User: The target is a DUF4333 domain-containing protein from Mycobacteriaceae.
Target sequence: MVSGGLSVASLALHAGIAQAQAPTVIPEAAAQTIVDVVSESTGFVPTDVECPSGVDAVVGQQFECAVTGPEGPYTAYMQISKVDGTYVEYQITTRRD
The starting design is a minibinder of 88 residues.
Starting binder: MELDERAREMLYRNLSFLRDNEDDRGTFYAFQYLDDPNLSVVVGLIDEEKGRRVFVVVRRDGKREVVYVDWDGKSVEEVFEEIVAALQ

Predicted structure:
């Protein structure tokens, strides 16, 4: 029987070394990309962007960041579309709240 | 801003990805290396009366540059070369 898909990633938490191989999103770096998106797409610079910590950088991962701007709040919807080693691609959409 | 080989490759990959997804209006793309957070590229299309323009934001080692280039009617290679030239 094959090792099941559940167990490899989960069991790696017991090994410690696997934790070094499962990178996470850097919240401040993700927030900075959102500053750039909002600044260029709306013309207004956000005053604050807050993204969650502890988000695994895996394809299909979704998370939301709270954006505070001079014209009101936005939510940035983030989806990871590719991971290649440490290289990560985010798809970003924004919606006014 | 002079782009090294890693940044040039990232820019080209990002533009190729944007071309493949250009019909997904309202979506923007950001690209980063998790072990090198001082380099990032953000791309997106902006609808304008005369056609679409791509914006590219490149951040590197504390420097930030923004470039806008006309998108419609150009290959990825043409857009790439224009952006690189504008960043010099």
Structures and outcomes here are all computed: each result is a modelled shift in binding that nobody has measured. The first mutant carries one swap in the binder, F28H. What does F28 do, and how does the swap fare?

Reply: F28 sits on the binder's first strand. Its side chain lies against the target's V37 and S41, while its backbone hydrogen-bonds with the backbone of I92. The swap is computed to be unfavorable, by a plain margin. H28 keeps all of those contacts, so the contact list doesn't show the cost. A likely reason is that histidine is more polar than phenylalanine and gains less from sitting against V37.

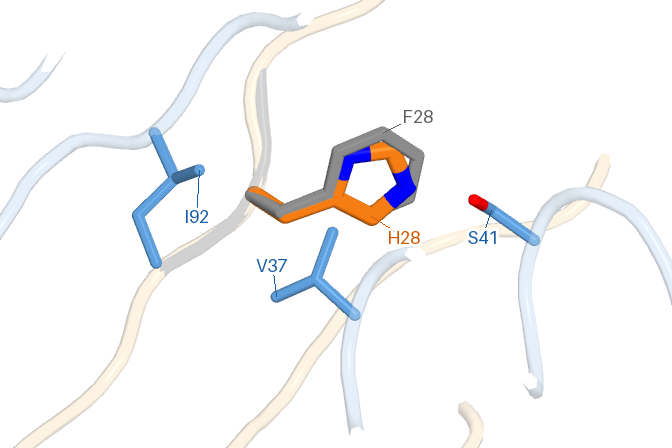
F28H on the binder, with the old side chain in gray, the new one in orange and the target's V37, S41 and I92 in blue. In every panel, a dashed line is a polar contact in that particular model; some don't hold up in repeat predictions, and the text doesn't count them.

User: So the start is still the incumbent. What about T27R+D35Q+F55Y?

Reply: In the incumbent, T27 touches the target's Q91 and T93 from the first strand. D35, in the loop after it, hydrogen-bonds to T86, and F55, on the third strand, rests on E40. The triple mutant ranks far lower. The model doesn't settle on a trustworthy placement for it, so there are no new contacts to interpret, and the loss can't be assigned to any one of the three swaps.

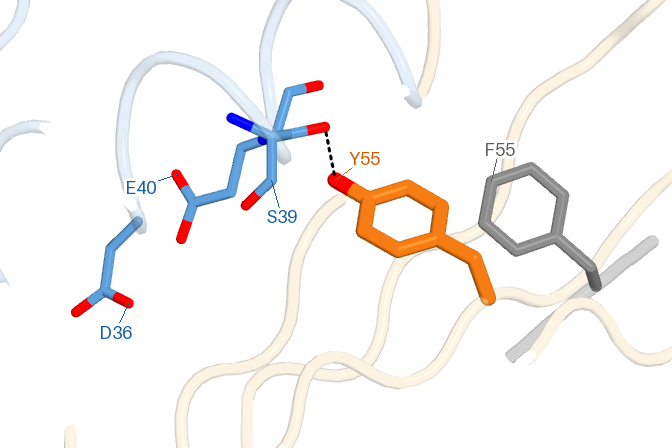
F55Y on the binder's third strand, near the target's D36, S39 and E40.

User: Next is F31E+Q32L+D35A, again on the start.

Reply: F31 lies against the target's Y87 and E89. Its neighbor Q32 hydrogen-bonds to the backbone of A29 with its side chain and also touches T33 and Y90. D35 bonds to T86. Together the swaps bring a large predicted loss. The binder shifts on the target: E31 now meets T33, L32 lands on Y87 and E89, and A35 reaches T86 only through its backbone. The mutant puts an acid where an aromatic ring was and a greasy chain where an amide was, which may be what disturbs the fit, though the three effects aren't separated.

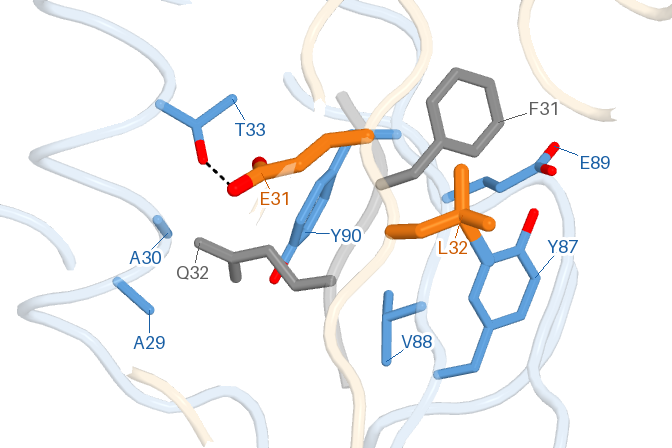
F31E and Q32L on the first strand, with the target's A29, A30, T33, Y87, V88, E89 and Y90.

User: And V42H alone?

Reply: V42, on the second strand, packs against the target's T33 and D36. The swap is predicted to weaken binding severely. Yet H42 still touches both residues and adds V37, and Q32 picks up hydrogen bonds to T33 and Y90. The contacts therefore don't account for the drop. One plausible factor is that a small apolar side chain has given way to a larger, more polar one.

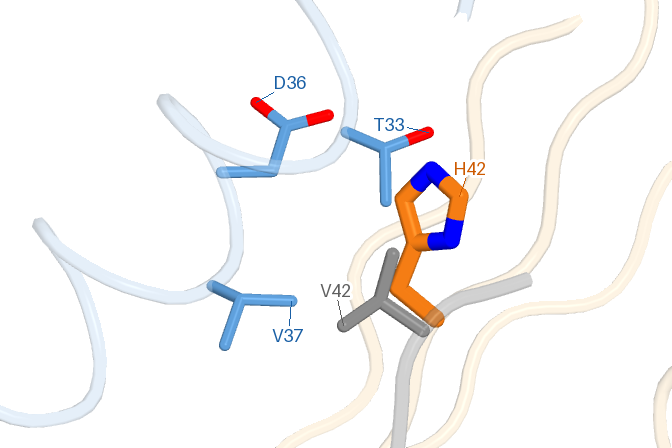
V42H on the second strand, beside the target's T33, D36 and V37.

User: The incumbent hasn't changed, then. Try F28H+F31K+V42I.

Reply: This one replaces two aromatics, F28 against V37 and S41 and F31 against Y87 and E89, and lengthens V42, which sits on T33 and D36. It is a far poorer predicted binder. K31 does gain a salt bridge with the target's E89, and I42 keeps the valine's contacts, but H28 no longer reaches S41. The new charge pair evidently doesn't make up for the rest, perhaps because two aromatic side chains are gone at once. I42 can't be judged from this mutant.

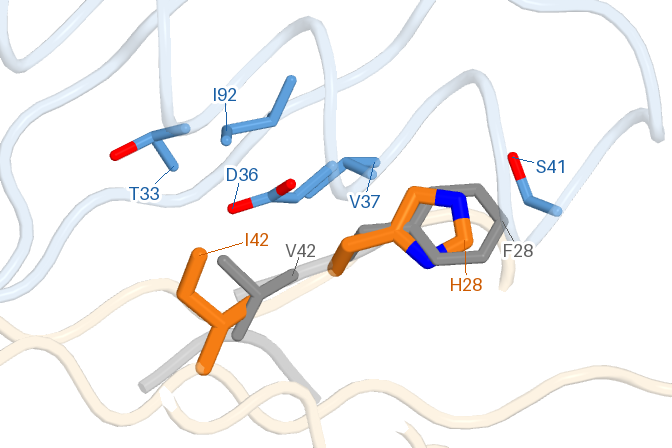
F28H and V42I, with the target's T33, D36, V37, S41 and I92.

User: What if F31 stays aromatic, as in Y29D+F31W+Y68F?

Reply: Y29 touches the target's Q91, F31 covers Y87 and E89, and Y68, on the fourth strand, hydrogen-bonds to E40. The combination ranks far lower than the incumbent. W31 keeps F31's contacts and adds hydrogen bonds to Y87 and E89. D29, however, now sits near E89, acid beside acid, and F68 has lost the hydroxyl that bonded to E40. Those two changes are the likelier sources of trouble, but no single swap is isolated.

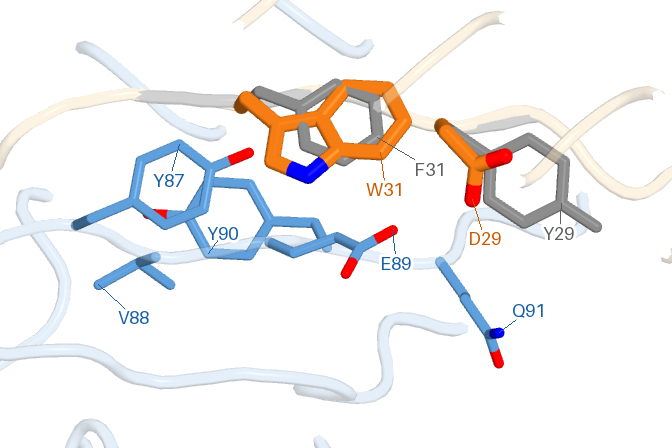
Y29D and F31W on the first strand, with the target's Y87, V88, E89, Y90 and Q91.

User: Q32 has only been changed in company so far. How about Q32W by itself?

Reply: The glutamine's side chain bonds to the backbone of the target's A29 and rests on A29, T33 and Y90, while its own backbone pairs with V88. Here the predicted loss is large, and it belongs to this swap alone. W32 touches more of the target, adding V25 and A30, and keeps the V88 pairing. What it gives up is the side-chain hydrogen bond to A29, which suggests that polar bonding matters more here than added bulk.

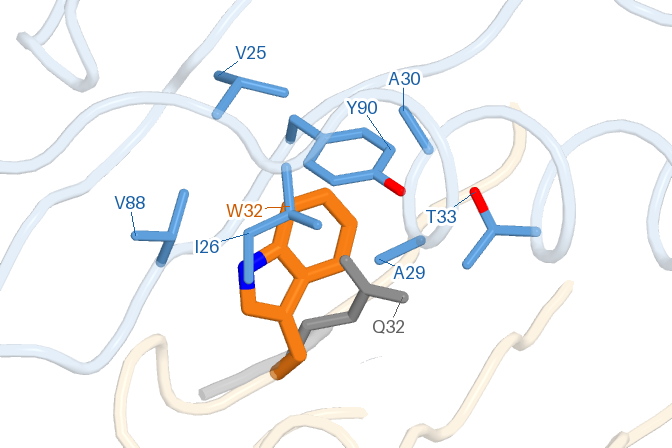
Q32W, with the target's V25, I26, A29, A30, T33, V88 and Y90.

User: Now to the first helix: F17S.

Reply: F17 makes a single contact, against the target's E89. Swapping it leaves the prediction about level with the incumbent, which stays in place. S17 hydrogen-bonds to K82 and E89, while N14 loses its bond to Y87. The new polar contacts may roughly offset the lost aromatic one.

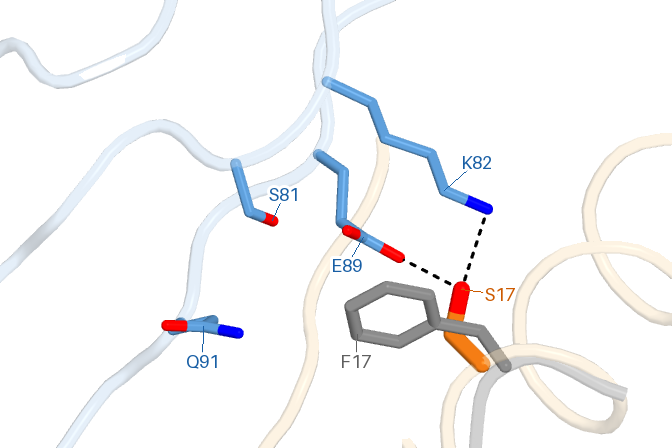
F17S on the first helix, near the target's S81, K82, E89 and Q91.

User: Then Q32M+D35G+R64W?

Reply: Besides Q32 and D35, with their bonds to A29 and T86, this mutant changes R64, a fourth-strand arginine that forms salt bridges with the target's D36 and E40. Binding is predicted to be much weaker. As with the earlier mutant that had no dependable placement, the contacts can't be read. All three swaps remove polar or charged groups that the incumbent uses, which may contribute, but their shares are unknown.

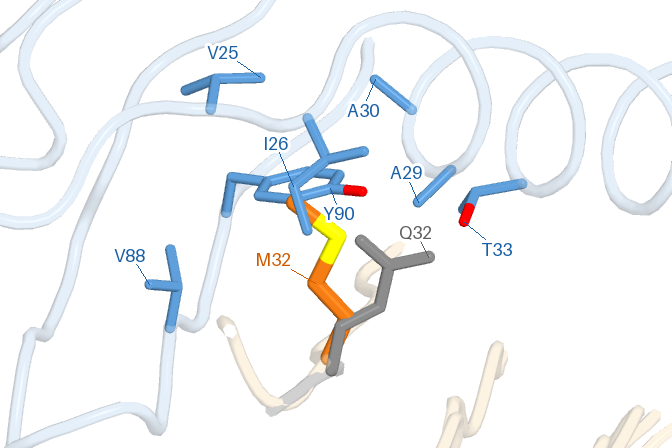
Q32M on the first strand, with the target's V25, I26, A29, A30, T33, V88 and Y90.

User: Position 28 again, this time apolar: F28V.

Reply: F28 still has V37 and S41 beneath it and I92 alongside. Valine is computed to be strongly unfavorable there. V28 holds on to V37 and the backbone pairing with I92 but loses S41. It is apolar like phenylalanine, only much smaller, so size probably matters here as well as greasiness.

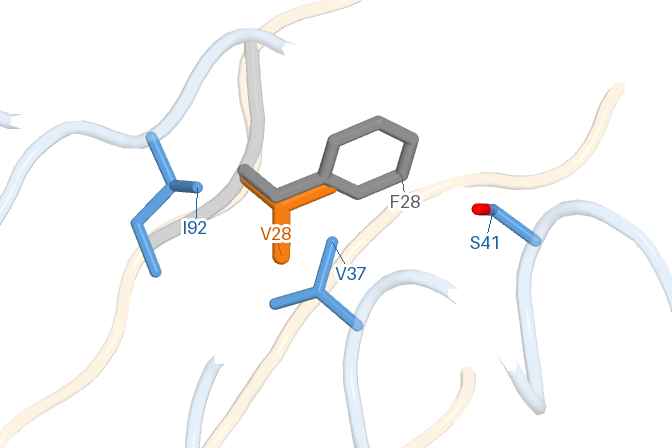
F28V, beside the target's V37, S41 and I92.

User: And G26S, in the loop just before that strand?

Reply: G26 is at the edge of the interface, only grazing the target's I92 and T93. The serine mutant ranks higher, a plain predicted gain, and it becomes the incumbent. S26 itself grazes the same two residues. Elsewhere, N14 gains a hydrogen bond to E89 and Q32 one to Y90, while R13 loses its salt bridge with D84. With contacts both won and lost, the reason for the gain stays unclear.

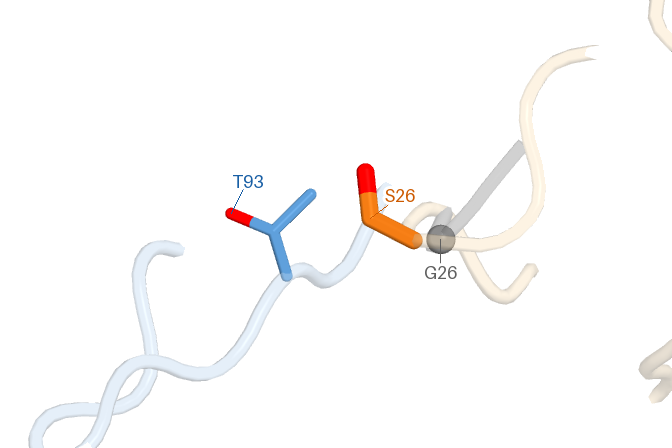
G26S in the loop before the first strand, near the target's T93.

User: With S26 in place, what does M10R+F28H+F31R do?

Reply: M10, on the first helix, packs on the target's Y87, and F28 and F31 hold their usual places on V37 and S41 and on Y87 and E89. The mutant is a far poorer predicted binder. R10 forms a salt bridge with D84 and still touches Y87. H28 loses S41, and R31 stays near Y87 and E89 without a salt bridge. Trading two aromatics for polar or charged side chains may outweigh the new charge pair, though the swaps aren't tested apart.

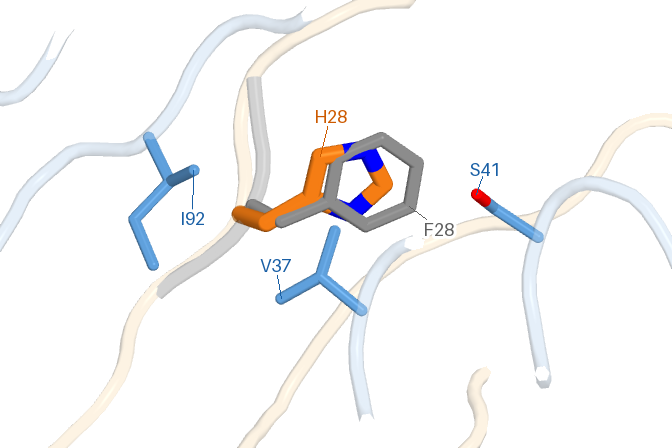
F28H in the mutant that also carries M10R and F31R, with the target's V37, S41 and I92.

User: F17 tolerated serine. Does it tolerate F17Y?

Reply: In the S26 incumbent, F17 only grazes the target's E89. Tyrosine nonetheless brings a large predicted loss. Y17 sits more firmly on E89, and R13 and A30 regain contacts with Y87 and Y90, while N14 drops its bond to E89. On contacts alone this looks no worse, so the result goes unexplained.

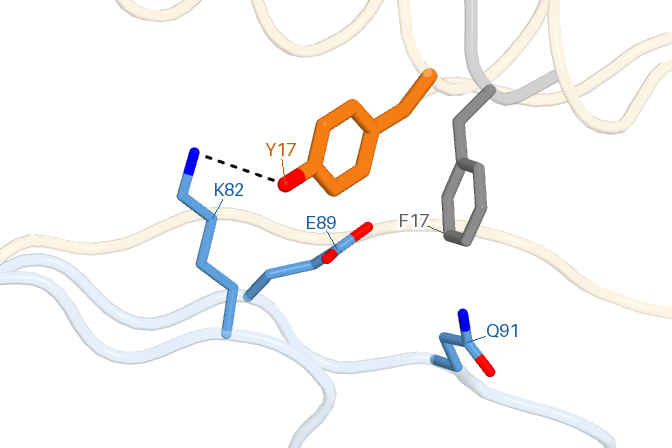
F17Y on the first helix, near the target's K82, E89 and Q91.

User: Next, M10W+T27M+R64S.

Reply: M10 rests on the target's Y87, T27 on T93, and R64 holds its salt bridges with D36 and E40. Despite giving those up, this mutant is predicted to strengthen binding, by a plain margin, and takes over as the incumbent. W10 moves onto E89, M27 merely grazes I92 and T93, and S64 has no lasting contact. Nearby, R6 gains a salt bridge with D84 and S26 pairs through its backbone with T94. Those additions may help, but which swap earns the gain isn't known.

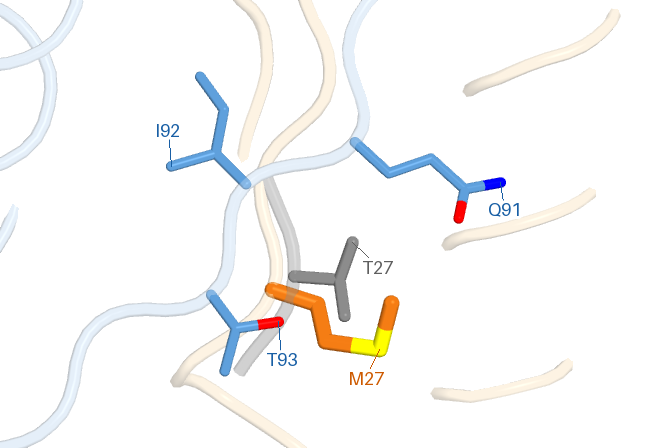
T27M on the first strand, near the target's Q91, I92 and T93.

User: On that new incumbent, W10R+F28H+F31R?

Reply: W10 now touches E89, F28 has added T94 to V37 and S41, and F31 still covers Y87 and E89. The outcome is a steep predicted loss. R10 again finds D84 and Y87, but H28 keeps only V37 and the I92 pairing, and S26 loses its pairing with T94. Less apolar contact around position 28 is a reasonable suspect, with the three swaps still entangled.

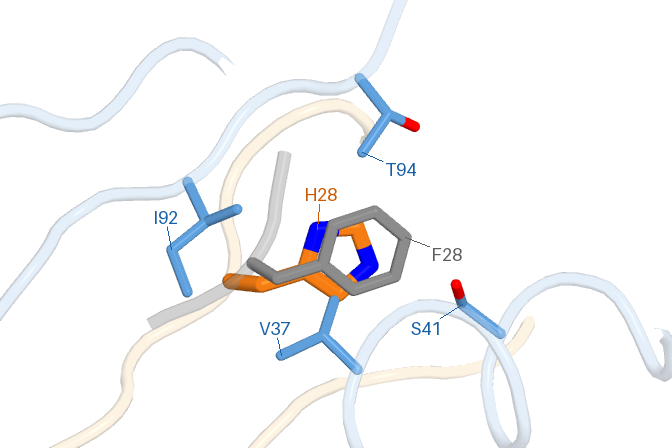
F28H in the mutant that also carries W10R and F31R, with the target's V37, S41, I92 and T94.

User: And F28H+F31R+Y68R, leaving W10 alone?

Reply: Here Y68 both packs on and hydrogen-bonds to the target's E40, alongside the same roles for F28 and F31. Once more the mutant ranks far below the incumbent. R68 does make a salt bridge with E40, but H28 loses S41 and T94, R31 loses E89, and D35 loses its bond to T86. One well-placed charge apparently can't cover those losses, whichever swap causes most of them.

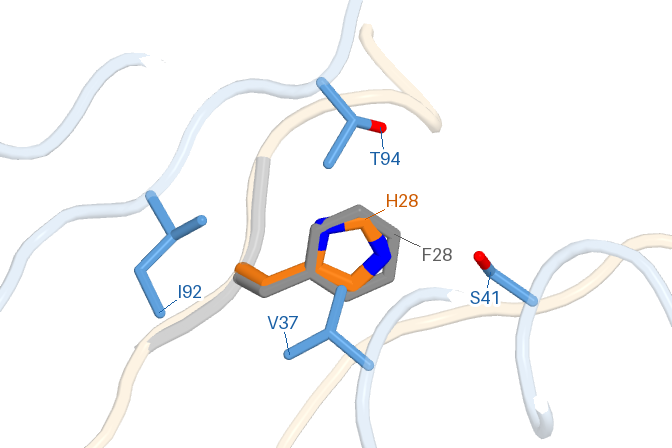
F28H in the mutant that also carries F31R and Y68R, with the target's V37, S41, I92 and T94.

User: Which design stands at the end, and what does this target want from a binder?

Reply: The best is the start plus G26S, M10W, T27M and R64S, and it is predicted to bind far better than the start.
Final binder: MELDERAREWLYRNLSFLRDNEDDRSMFYAFQYLDDPNLSVVVGLIDEEKGRRVFVVVRRDGKSEVVYVDWDGKSVEEVFEEIVAALQ

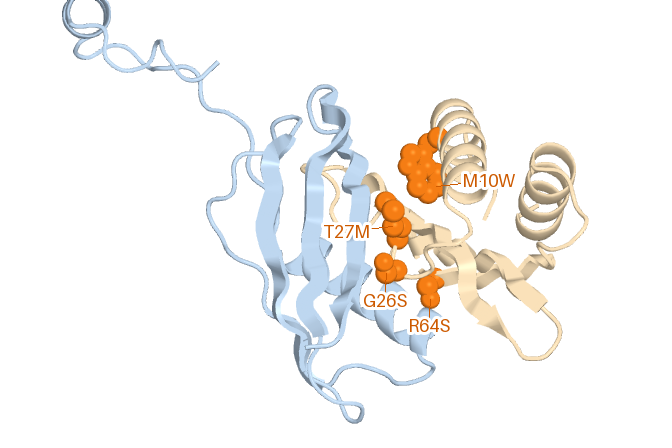
The whole final complex, target in pale blue and binder in pale orange, with the side chains that differ from the start as orange spheres.

The predictions favor a binder whose first strand lies along the target's T86 to T94 stretch, pairing backbone to backbone from S26 to L34. Within it, position 28 carries the clearest lesson: it wants a large, apolar aromatic against V37 and S41, since histidine and valine each cost binding on their own. Position 32 favors glutamine, which can hydrogen-bond to A29's backbone; tryptophan alone does badly, and leucine and methionine appear only in losing combinations.

Position 31 seems to suit phenylalanine over Y87 and E89. Acidic, basic and tryptophan replacements all sit in mutants that fall far behind, but always with other swaps, so this is a lean and not a proof. On the second strand, V42 is better left small and apolar than made histidine; isoleucine remains untested alone. D35, bonding to T86, and Y68, bonding to E40, look worth keeping, with the same caution.

The helix is less predictable. Position 17 accepts serine but not tyrosine, for no visible reason. Tryptophan at 10 belongs to a winning combination, and arginine there only to losing ones. The salt bridges of R64 seem dispensable in that winning combination, while R59 still pairs with D36.

What to avoid is trading the strand's aromatics for charge in the hope of a new salt bridge: K31, R10 and R68 each form one, and every mutant containing them is predicted to bind far worse. An acid at position 29, close to E89, is also a doubtful choice.